Antibody variants against the predicted RNA binding protein YcfA

The target is YcfA from Bacilli, a predicted RNA binding protein of the HicA-like mRNA interferase family, though this sequence may be just one domain. The site covers one face of a helix and the neighbouring strands and loops.

Target sequence: MPELPNVSGKELVSALQRAGWTVRRIEGSHYIMWKDGSPPFPIPVHGNKDLRKGTLKNILQQSGLTVEELIRILGK

Starting antibody Fv: VH: QVQLVQSGAEVKKPGSSVKVSCKASGGTFDTDAFHWVRQAPGQGLEWIGRIYPILGLANYNQKFKGRATITADKSTSTAYMELSSLRSEDTAVYYCAREELRGDEPKTYWGQGTLVTVSS VL: QIQLTQSPSSLSASVGDRVTITCSASSSITFLYWYQQKPGKAPKAWIYYGSNLASGVPSRFSGSGSGTDYTLTISSLQPEDFATYYCQQESSDQDTFGGGTKVEIK

Co-folded model of the target and the binder:
Amino acid sequence: MPELPNVSGKELVSALQRAGWTVRRIEGSHYIMWKDGSPPFPIPVHGNKDLRKGTLKNILQQSGLTVEELIRILGK
Amino acid sequence: QVQLVQSGAEVKKPGSSVKVSCKASGGTFDTDAFHWVRQAPGQGLEWIGRIYPILGLANYNQKFKGRATITADKSTSTAYMELSSLRSEDTAVYYCAREELRGDEPKTYWGQGTLVTVSS
Amino acid sequence: QIQLTQSPSSLSASVGDRVTITCSASSSITFLYWYQQKPGKAPKAWIYYGSNLASGVPSRFSGSGSGTDYTLTISSLQPEDFATYYCQQESSDQDTFGGGTKVEIK
């Protein structure tokens, strides 16, 4: 199993955009991601700071994006 | 105060390219969405695409088949749309539109439009 | 790509008339907007999320609908309301506009 990569909120928003998600709204530091037919969810964005691994894991679960897909989209 | 100022009118020959600029002031350039919309004389509005400057990625109307390139320069708060391989049917007023992503109301502000005329 | 069909394409009406414009989508949409455009001018945001008036829009305007069928209604048409009205949908991949409805003085 591939381990969770070091990924910033900004990088994850960009990866989700490539996977068909879009930014619906921005609330404080949170980017609300949306895709037709799916519940929206927030991603915290703090400059280039990496997400905590637990936060990254939850976002992957909510979006349905696999670790392998994330690594491939980001070229890591 | 949010303002959008577009570059001036252009006259182009078929086969050439045009690059229209949209200078934004006020608000938060990086975190807003920027759209390009055109309107041929006597016709309706046609969406070309959008960019989120903080992400640097753009989405496009499939109709433009890679002829359109939308970019943003965060250092100058300027969005750009370049349309290549121009044809006479590309004659239109080209608008930039800024969509605020913060707040409850999704406010949209429009530039003044840029007339691009394609004639031989 | 979701197509938006506006009806009618044009109409003639008198001051004081009740005017209704429709916008039908080829598949269900979540976010529908209306714009007002006068000749030689950029469009103005008019209604967002199907039914919410943009700031500064007179209360004689209303919007309704959900799913595929949306309407814009002017309860008592005023001289400044003669314009072309466009609907627009926002989706996660592409936006589209309706063909517009021109409201003309009778």
């Amino acid at each position: 199993m591939p381990e969770l990569p070091n990924v910033s909120g900004k990088e994850l928003v960009s990866a989700l955009q490539r996977a068909g998600w879009t930014v619906r709204r921005i609330e404080g530091s949170h980017y609300i991601m949306w895709k037709d037919g799916s519940p929206p969810f927030p991603i915290p964005v703090h400059g280039n700071k990496d997400l905590r691994k637990g936060t990254l894991k939850n976002i992957l679960q909510q979006s349905g994006l696999t670790v392998e897909e994330l690594i491939r989209i980001l070229g890591k | 105060q949010v303002q959008l100022v577009q570059s001036g009118a252009e006259v182009k020959k078929p086969g050439s390219s045009v690059k229209v600029s949209c200078k934004a002031s006020g608000g938060t350039f990086d975190t807003d969405a920027f759209h390009w919309v055109r309107q041929a004389p006597g016709q309706g509005l046609e969406w070309i695409g959008r960019i989120y400057p903080i992400l640097g990625l753009a989405n496009y109307n499939q109709k433009f088949k890679g002829r359109a390139t939308i970019t943003a320069d965060k250092s100058t708060s300027t969005a750009y749309m370049e349309l290549s391989s121009l044809r006479s049917e590309d004659t239109a007023v080209y608008y930039c539109a800024r969509e605020e992503l913060r707040g409850d109301e999704p406010k949209t502000y429009w530039g003044q439009g840029t007339l691009v005329t394609v004639s031989s | 790509q979701i197509q938006l069909t506006q009806s009618p394409s044009s109409l003639s009406a008198s001051v004081g008339d009740r005017v209704t414009i429709t916008c039908s989508a080829s598949s269900s949409i979540t976010f529908l907007y209306w714009y007002q455009q006068k000749p030689g001018k950029a469009p103005k945001a008019w209604i967002y999320y199907g039914s919410n008036l943009a700031s500064g829009v007179p209360s004689r305007f209303s919007g309704s609908g959900s799913g595929t069928d949306y309407t814009l209604t002017i309860s008592s048409l005023q001289p400044e309301d003669f314009a072309t009205y466009y609907c627009q949908q926002e989706s996660s991949d592409q936006d589209t506009f309706g063909g517009g409805t021109k409201v003309e003085i009778k």

All structures and outcomes here are model predictions, so experiments might show something different. H: and L: mark the antibody's heavy and light chains, target residues have no prefix, and numbering is sequential along each chain.

Round 1 changes H:arginine 102 to tyrosine and H:glycine 103 to tyrosine, both in CDR-H3. Predicted binding after these replacements is much weaker than for the starting design. Both original residues hydrogen bond to Arg25 through their backbones, and H:Arg102 also bonds to the backbone of Gly28. The variant has no reliable bound structure. Adjacent aromatic rings may distort this part of the loop, but their effects can't be separated.

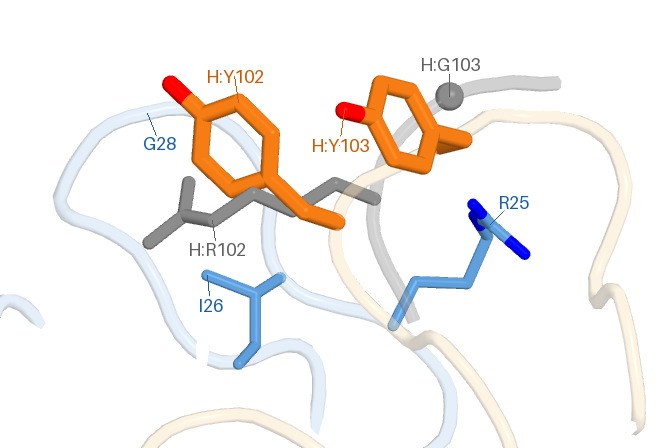
H:arginine 102 and H:glycine 103 to tyrosine, with old side chains in gray, new ones in orange, and target Arg25, Ile26 and Gly28 in blue. Dashes in these pictures mark polar contacts in a single prediction; the description keeps to bonds found in a majority of the models.

Round 2 changes L:glutamate 90 to arginine in CDR-L3. Introduced into the starting design, it produces a predicted loss in binding. The glutamate has no steady target contact here and the arginine's placement is uncertain, so contacts don't explain the loss. Reversing a negative charge may be unfavorable against a site containing Arg24 and Arg25.

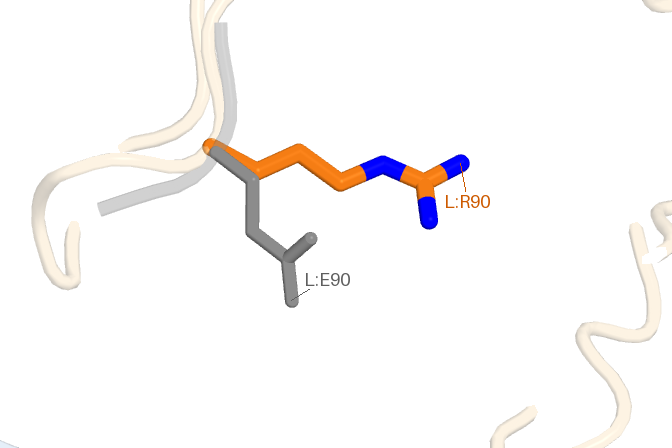
L:glutamate 90 to arginine, overlaid on the earlier pose, with no target residue close enough to draw.

Round 3 pairs H:tyrosine 52 to arginine, in CDR-H2, with H:arginine 102 to methionine. Following these replacements, modelled binding is reduced, and the starting design stays. H:Tyr52 rests against Val23, a nonpolar partner that probably suits a charged group poorly. Methionine also lacks the hydrogen bond donors that H:Arg102 offers the Gly28 backbone. Either could matter, and the new contacts are uncertain.

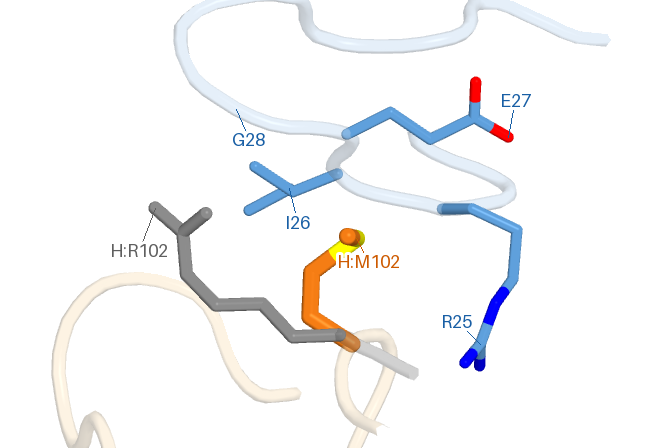
H:arginine 102 to methionine, overlaid on the earlier pose beside target Arg25, Ile26, Glu27 and Gly28.

Round 4 changes H:leucine 55 to glutamine and H:leucine 57 to isoleucine in CDR-H2. Computed binding after the pair is stronger, and this becomes the best design so far. Beforehand, H:Leu55 only grazes Lys10 and Val13, and H:Leu57 only grazes Ser14 and Gln17. Now H:Gln55 lies against Val13, Ser14 and Gln17, while H:Ile57 meets Gln17 and Arg18, suggesting a closer fit along the helix.

Elsewhere, Arg24 gains a hydrogen bond with L:Tyr33 and a salt bridge with L:Glu90, although framework residue H:Lys74 comes near the similarly charged Lys10. Neither replacement can take the credit alone, and both are carried forward.

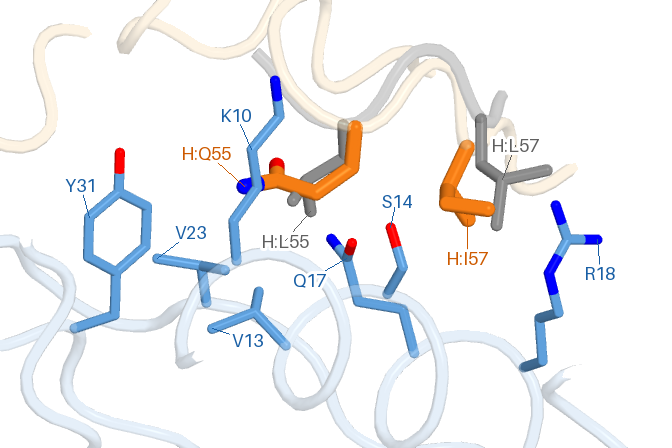
H:leucine 55 to glutamine and H:leucine 57 to isoleucine, with target residues including Lys10, Val13, Ser14, Gln17 and Arg18.

Round 5 changes H:leucine 101 to glutamine in CDR-H3. In the best design so far, it produces a large loss in predicted binding. The leucine sits against Val23 and Ile26, and its backbone hydrogen bonds to Arg25 and the Ile26 backbone. The variant can't be placed reliably, but a polar amide is probably a poor substitute on that hydrophobic patch.

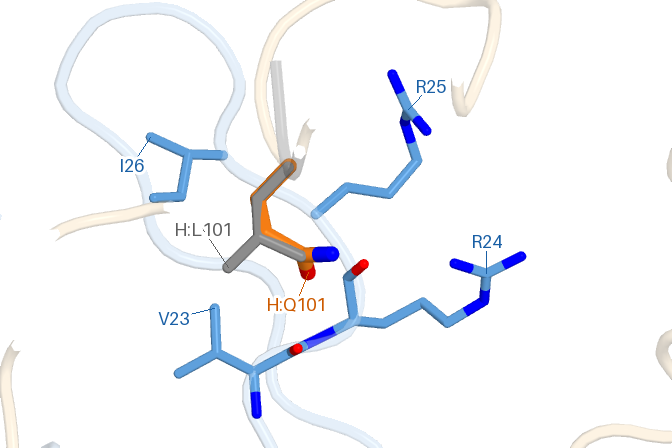
H:leucine 101 to glutamine, with target Val23, Arg24, Arg25 and Ile26.

Round 6 combines H:glutamine 55 to tyrosine with H:glycine 103 to tyrosine. Following the pair, expected binding is sharply reduced. H:Gln55 fits against the helix and the H:Gly103 backbone bonds to Arg25, whereas neither tyrosine has a trustworthy position. The replacement shared with round 1 casts suspicion on position 103, without isolating it.

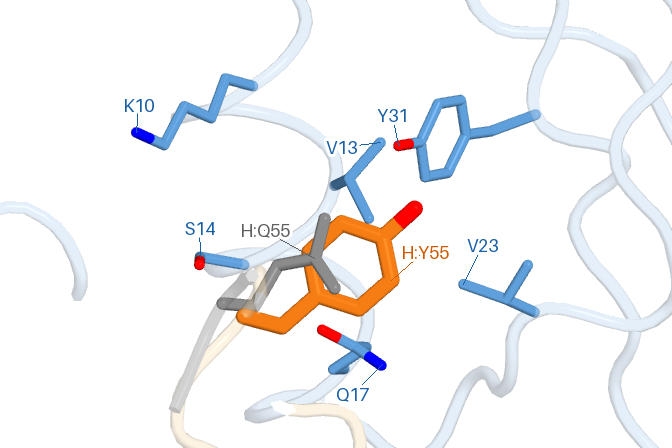
H:glutamine 55 to tyrosine, overlaid on the earlier pose, with target residues including Val13, Ser14 and Gln17.

Round 7 changes L:aspartate 93 to threonine in CDR-L3. Predicted binding afterward is about the same. The aspartate brushes Asp36, while the threonine settles against Gly20. L:Ser92 gains a hydrogen bond to the Gly20 backbone but loses the one to the Asp36 backbone, and H:Gln55 loses its contact with Ser14. These shifts seem to cancel, and the replacement isn't kept.

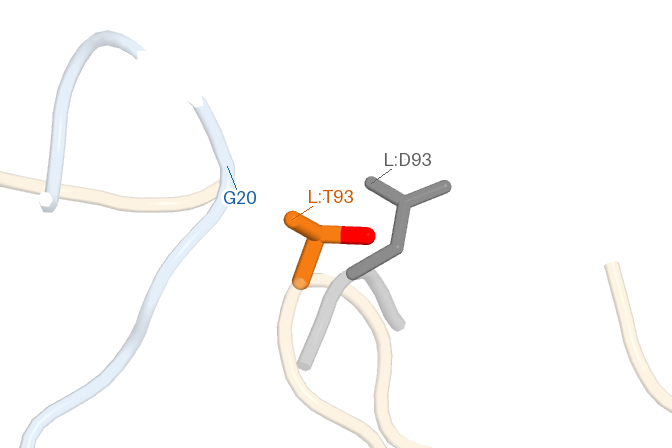
L:aspartate 93 to threonine, beside target Gly20.

Round 8 changes H:proline 106 to glutamate, in CDR-H3, and L:glutamate 90 to tyrosine. Introduced together, they produce a loss in computed binding. The proline hardly reaches Arg25, while H:Glu106 forms salt bridges with Arg24 and Arg25. However, position 90 trades its own Arg24 salt bridge for a glancing contact with Trp34, and L:Ser92 loses its hydrogen bonds with Asp36 while gaining one to the Gly20 backbone. The new charge pairs apparently don't cover the cost, which may include losing proline's rigidity.

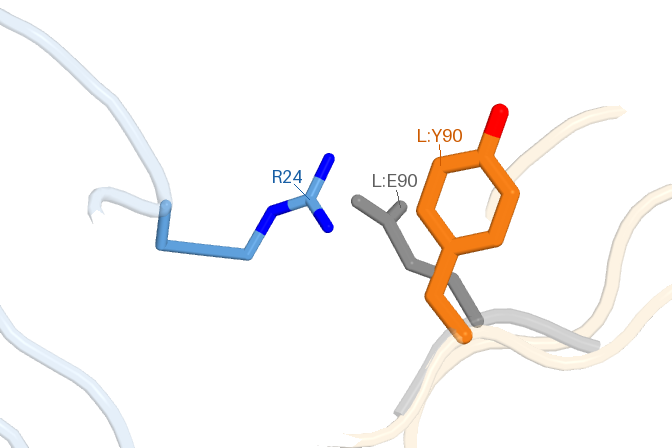
L:glutamate 90 to tyrosine, beside target Arg24.

Round 9 changes H:proline 106 to arginine and L:serine 92 to tyrosine. Following these replacements, modelled binding is greatly reduced. In CDR-L3, L:Ser92 tucks against Trp34 and Lys35 and hydrogen bonds with Asp36, an arrangement a large ring may not fit. Arginine at 106 would also put positive charge where the proline skims Arg25. With no dependable structure for the variant, both explanations remain inferences.

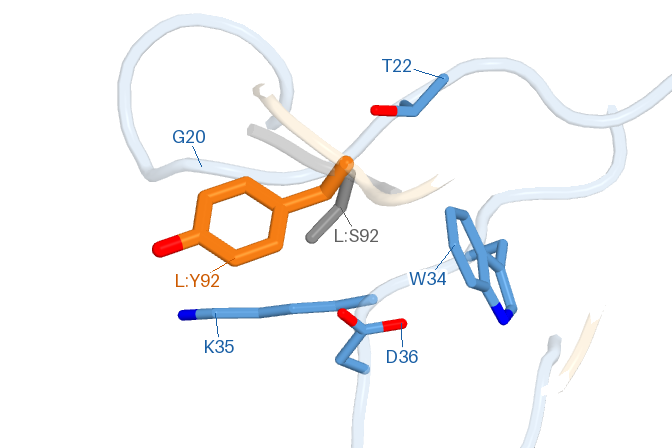
L:serine 92 to tyrosine, with target Gly20, Thr22, Trp34, Lys35 and Asp36.

Round 10 changes H:glutamine 55 to proline and H:glycine 103 to tyrosine. Binding after this pair is predicted to be much weaker. Proline restricts the backbone and could disturb the contacts H:Gln55 makes with Val13, Ser14 and Gln17. Tyrosine again replaces the glycine that bonds to Arg25, however, and the new geometry is unresolved, so this says little about proline itself.

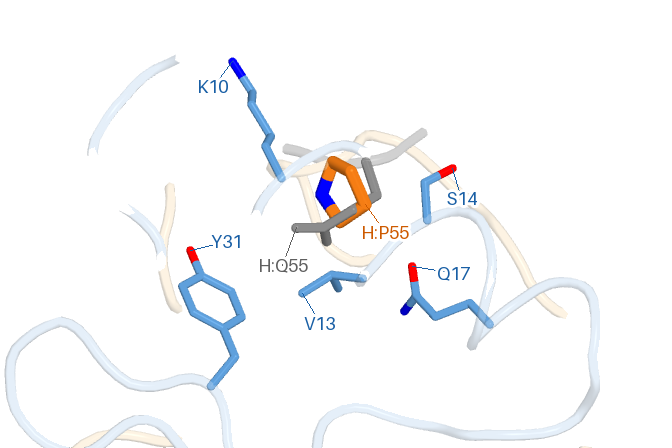
H:glutamine 55 to proline, with target Lys10, Val13, Ser14, Gln17 and Tyr31.

Round 11 changes H:isoleucine 57 to valine and L:serine 92 to isoleucine. Put into the best design so far, they produce a large predicted loss in binding. Valine shortens the side chain that meets Gln17 and Arg18, while isoleucine at 92 adds bulk and removes the hydroxyl that bonds with Asp36. No clear binding mode emerges. As in round 9, losing the serine is a plausible cause, but it isn't tested alone.

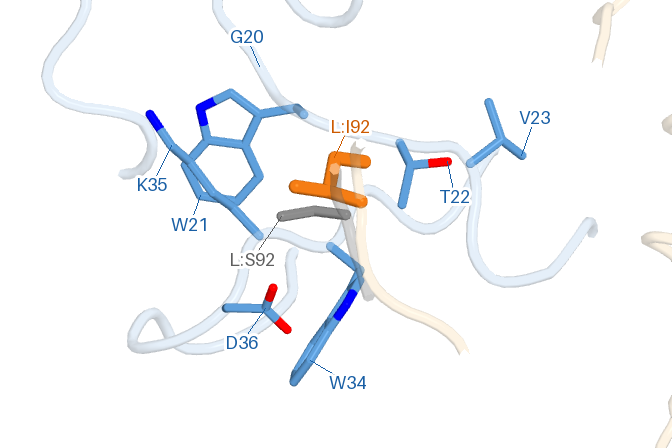
L:serine 92 to isoleucine, overlaid on the earlier pose, with target residues including Trp34, Lys35 and Asp36.

Round 12 changes H:glutamate 105 to tyrosine in CDR-H3. Following this replacement, computed binding is reduced. The glutamate is only marginally in contact with Arg25, whereas the tyrosine's backbone hydrogen bonds to it. H:Ile57 also picks up Ser14, but H:Tyr52 comes away from Val23. That lost packing, or the removal of negative charge near an arginine, may outweigh the additions.

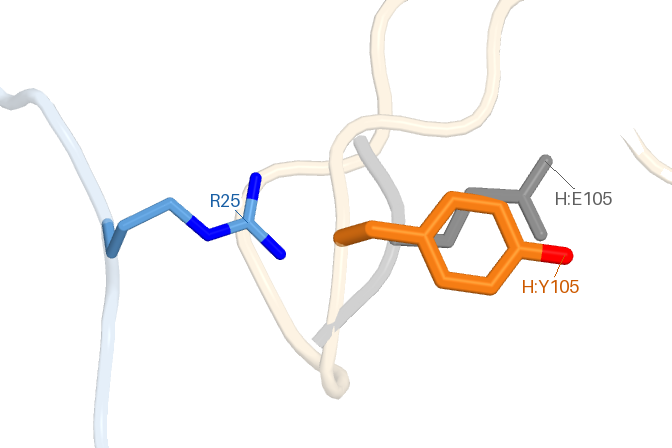
H:glutamate 105 to tyrosine, beside target Arg25.

Round 13 changes H:arginine 102 to isoleucine and H:glycine 103 to aspartate. Expected binding afterward is far weaker. Both original backbones bond to Arg25, and H:Arg102 also leans on Ile26 and bonds to the Gly28 backbone. Aspartate near Arg25 looks attractive on charge alone, but the variant finds no convincing fit. The loop may depend on glycine's flexibility, arginine's reach, or both.

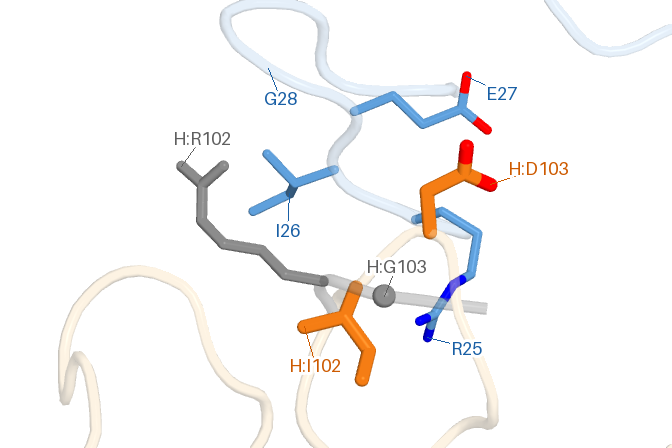
H:arginine 102 to isoleucine and H:glycine 103 to aspartate, overlaid on the earlier pose beside target Arg25 through Gly28.

Round 14 changes L:phenylalanine 31 to tryptophan in CDR-L1. Introduced into the best design so far, it produces essentially no net change in predicted binding. Either ring lies against Arg24 and Trp34, so phenylalanine seems to supply enough aromatic surface already, and it stays.

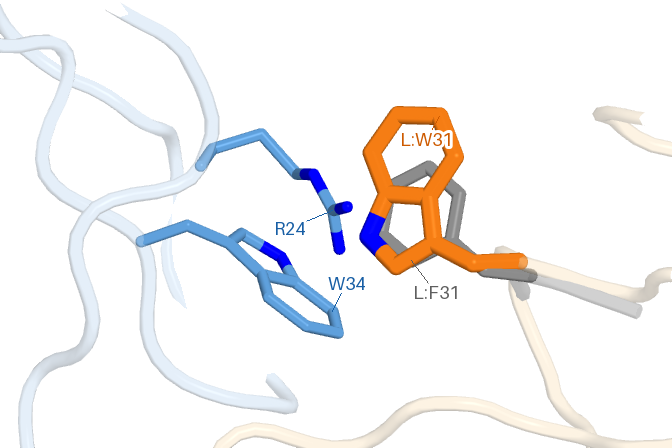
L:phenylalanine 31 to tryptophan, with target Arg24 and Trp34.

Round 15 changes H:leucine 101 to lysine. Following the replacement, modelled binding is greatly reduced. The leucine's packing against Val23 and Ile26 gives way to an uncertain arrangement. Lysine has a long carbon chain, but it ends in a positive charge. Together with the glutamine in round 5, this suggests that the position needs a nonpolar side chain.

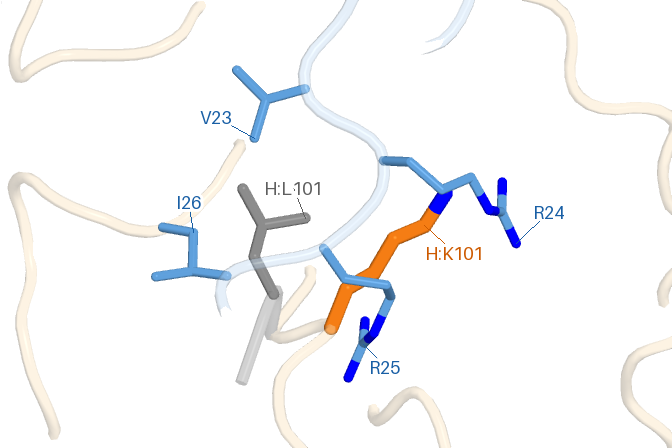
H:leucine 101 to lysine, overlaid on the earlier pose beside target Val23 through Ile26.

Round 16 changes H:tyrosine 52 to isoleucine and H:glutamine 55 to leucine, its starting identity. Predicted binding after the pair is much stronger, making this the best design so far. H:Ile52 contacts Val23 as the tyrosine does, while H:Leu55 keeps Val13 but gives up the glutamine's packing against Ser14 and Gln17. The contacts alone don't explain so large a gain. Aliphatic side chains may match these valines better, though neither replacement is isolated. Both are carried forward.

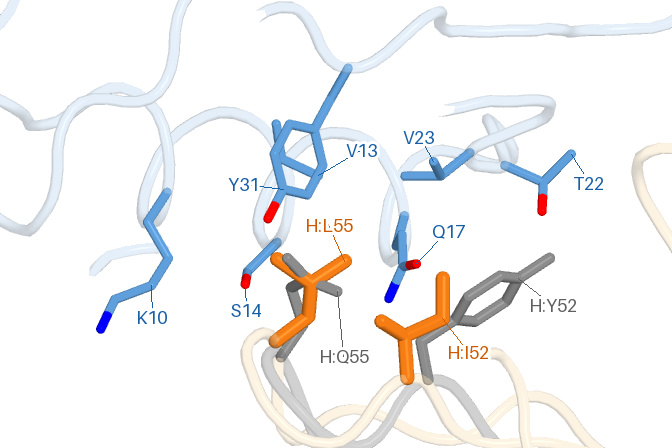
H:tyrosine 52 to isoleucine and H:glutamine 55 to leucine, with target residues including Val13, Ser14, Gln17 and Val23.

Round 17 changes H:arginine 102 to isoleucine and H:proline 106 to aspartate. Added to that design, they produce a large loss in computed binding. The arginine engages Arg25, Ile26 and Gly28, and the proline only brushes Arg25, while the new residues can't be located with confidence. Isoleucine can't reproduce the side-chain bond to Gly28, and removing proline may loosen the loop.

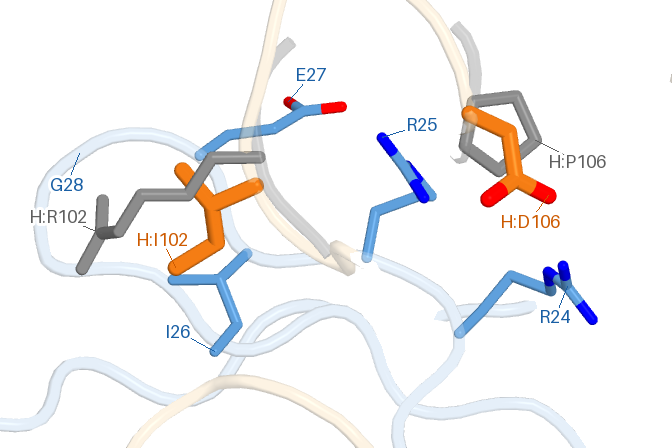
H:arginine 102 to isoleucine and H:proline 106 to aspartate, overlaid on the earlier pose beside target Arg24 through Gly28.

Round 18 changes H:isoleucine 54 to tryptophan in CDR-H2. Following this replacement, predicted binding is enhanced, and it is kept. In the preceding design, the isoleucine rests against Lys10. Tryptophan retains that contact, extends to Val13, Tyr31 and Val45, and hydrogen bonds to Lys10 through its backbone. H:Leu55 also gains contact with Ser14. The broad indole ring probably covers a largely hydrophobic surface that isoleucine can't span.

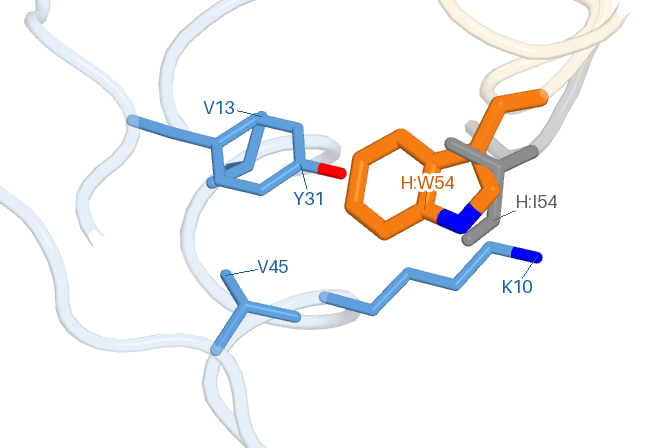
H:isoleucine 54 to tryptophan, with target Lys10, Val13, Tyr31 and Val45.

The round 18 variant ranks best overall, with predicted binding far stronger than at the start. Its net replacements are H:tyrosine 52 to isoleucine, H:isoleucine 54 to tryptophan and H:leucine 57 to isoleucine, and its interface is modelled with confidence.

Final design: VH: QVQLVQSGAEVKKPGSSVKVSCKASGGTFDTDAFHWVRQAPGQGLEWIGRIIPWLGIANYNQKFKGRATITADKSTSTAYMELSSLRSEDTAVYYCAREELRGDEPKTYWGQGTLVTVSS VL: QIQLTQSPSSLSASVGDRVTITCSASSSITFLYWYQQKPGKAPKAWIYYGSNLASGVPSRFSGSGSGTDYTLTISSLQPEDFATYYCQQESSDQDTFGGGTKVEIK

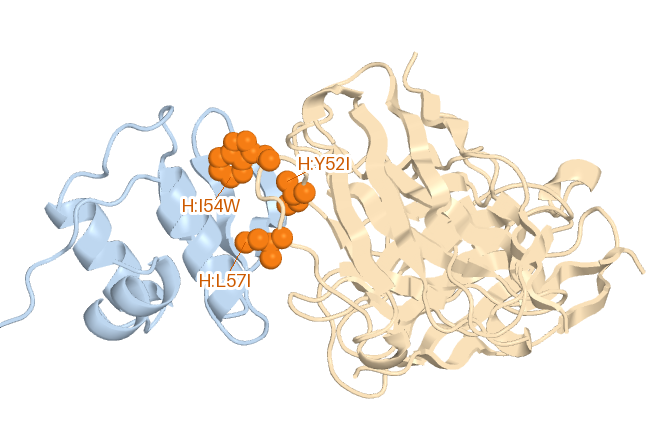
The whole final complex, with the target in pale blue, the antibody in pale orange and side chains that differ from the start as orange spheres.

For this target, the predictions favor a hydrophobic CDR-H2 against the helix and adjoining strands. That means a large aromatic at H:54 reaching Lys10, Val13, Tyr31 and Val45, with aliphatic side chains at H:52 against Val23 and at H:55 and H:57 along the helix. In CDR-H3, they favor nonpolar H:Leu101 against Ile26, followed by H:Arg102 and H:Gly103, preserving the backbone hydrogen bonds to Arg25. Around Arg24, the preferred design has salt bridges from H:Glu99 and L:Glu90, a hydrogen bond from L:Tyr33, and an aromatic ring at L:31 that also meets Trp34. Small, polar L:Ser92 holds the loop at Asp36.

The predictions argue against polar or charged side chains at H:101, arginine at L:90 and tyrosine at H:105. Every variant that alters H:102, H:103, H:106 or L:92 also ranks lower, although those replacements always come in pairs, so the evidence for each position is less direct. An added salt bridge or hydrogen bond doesn't by itself improve predicted binding when existing contacts are lost along with it.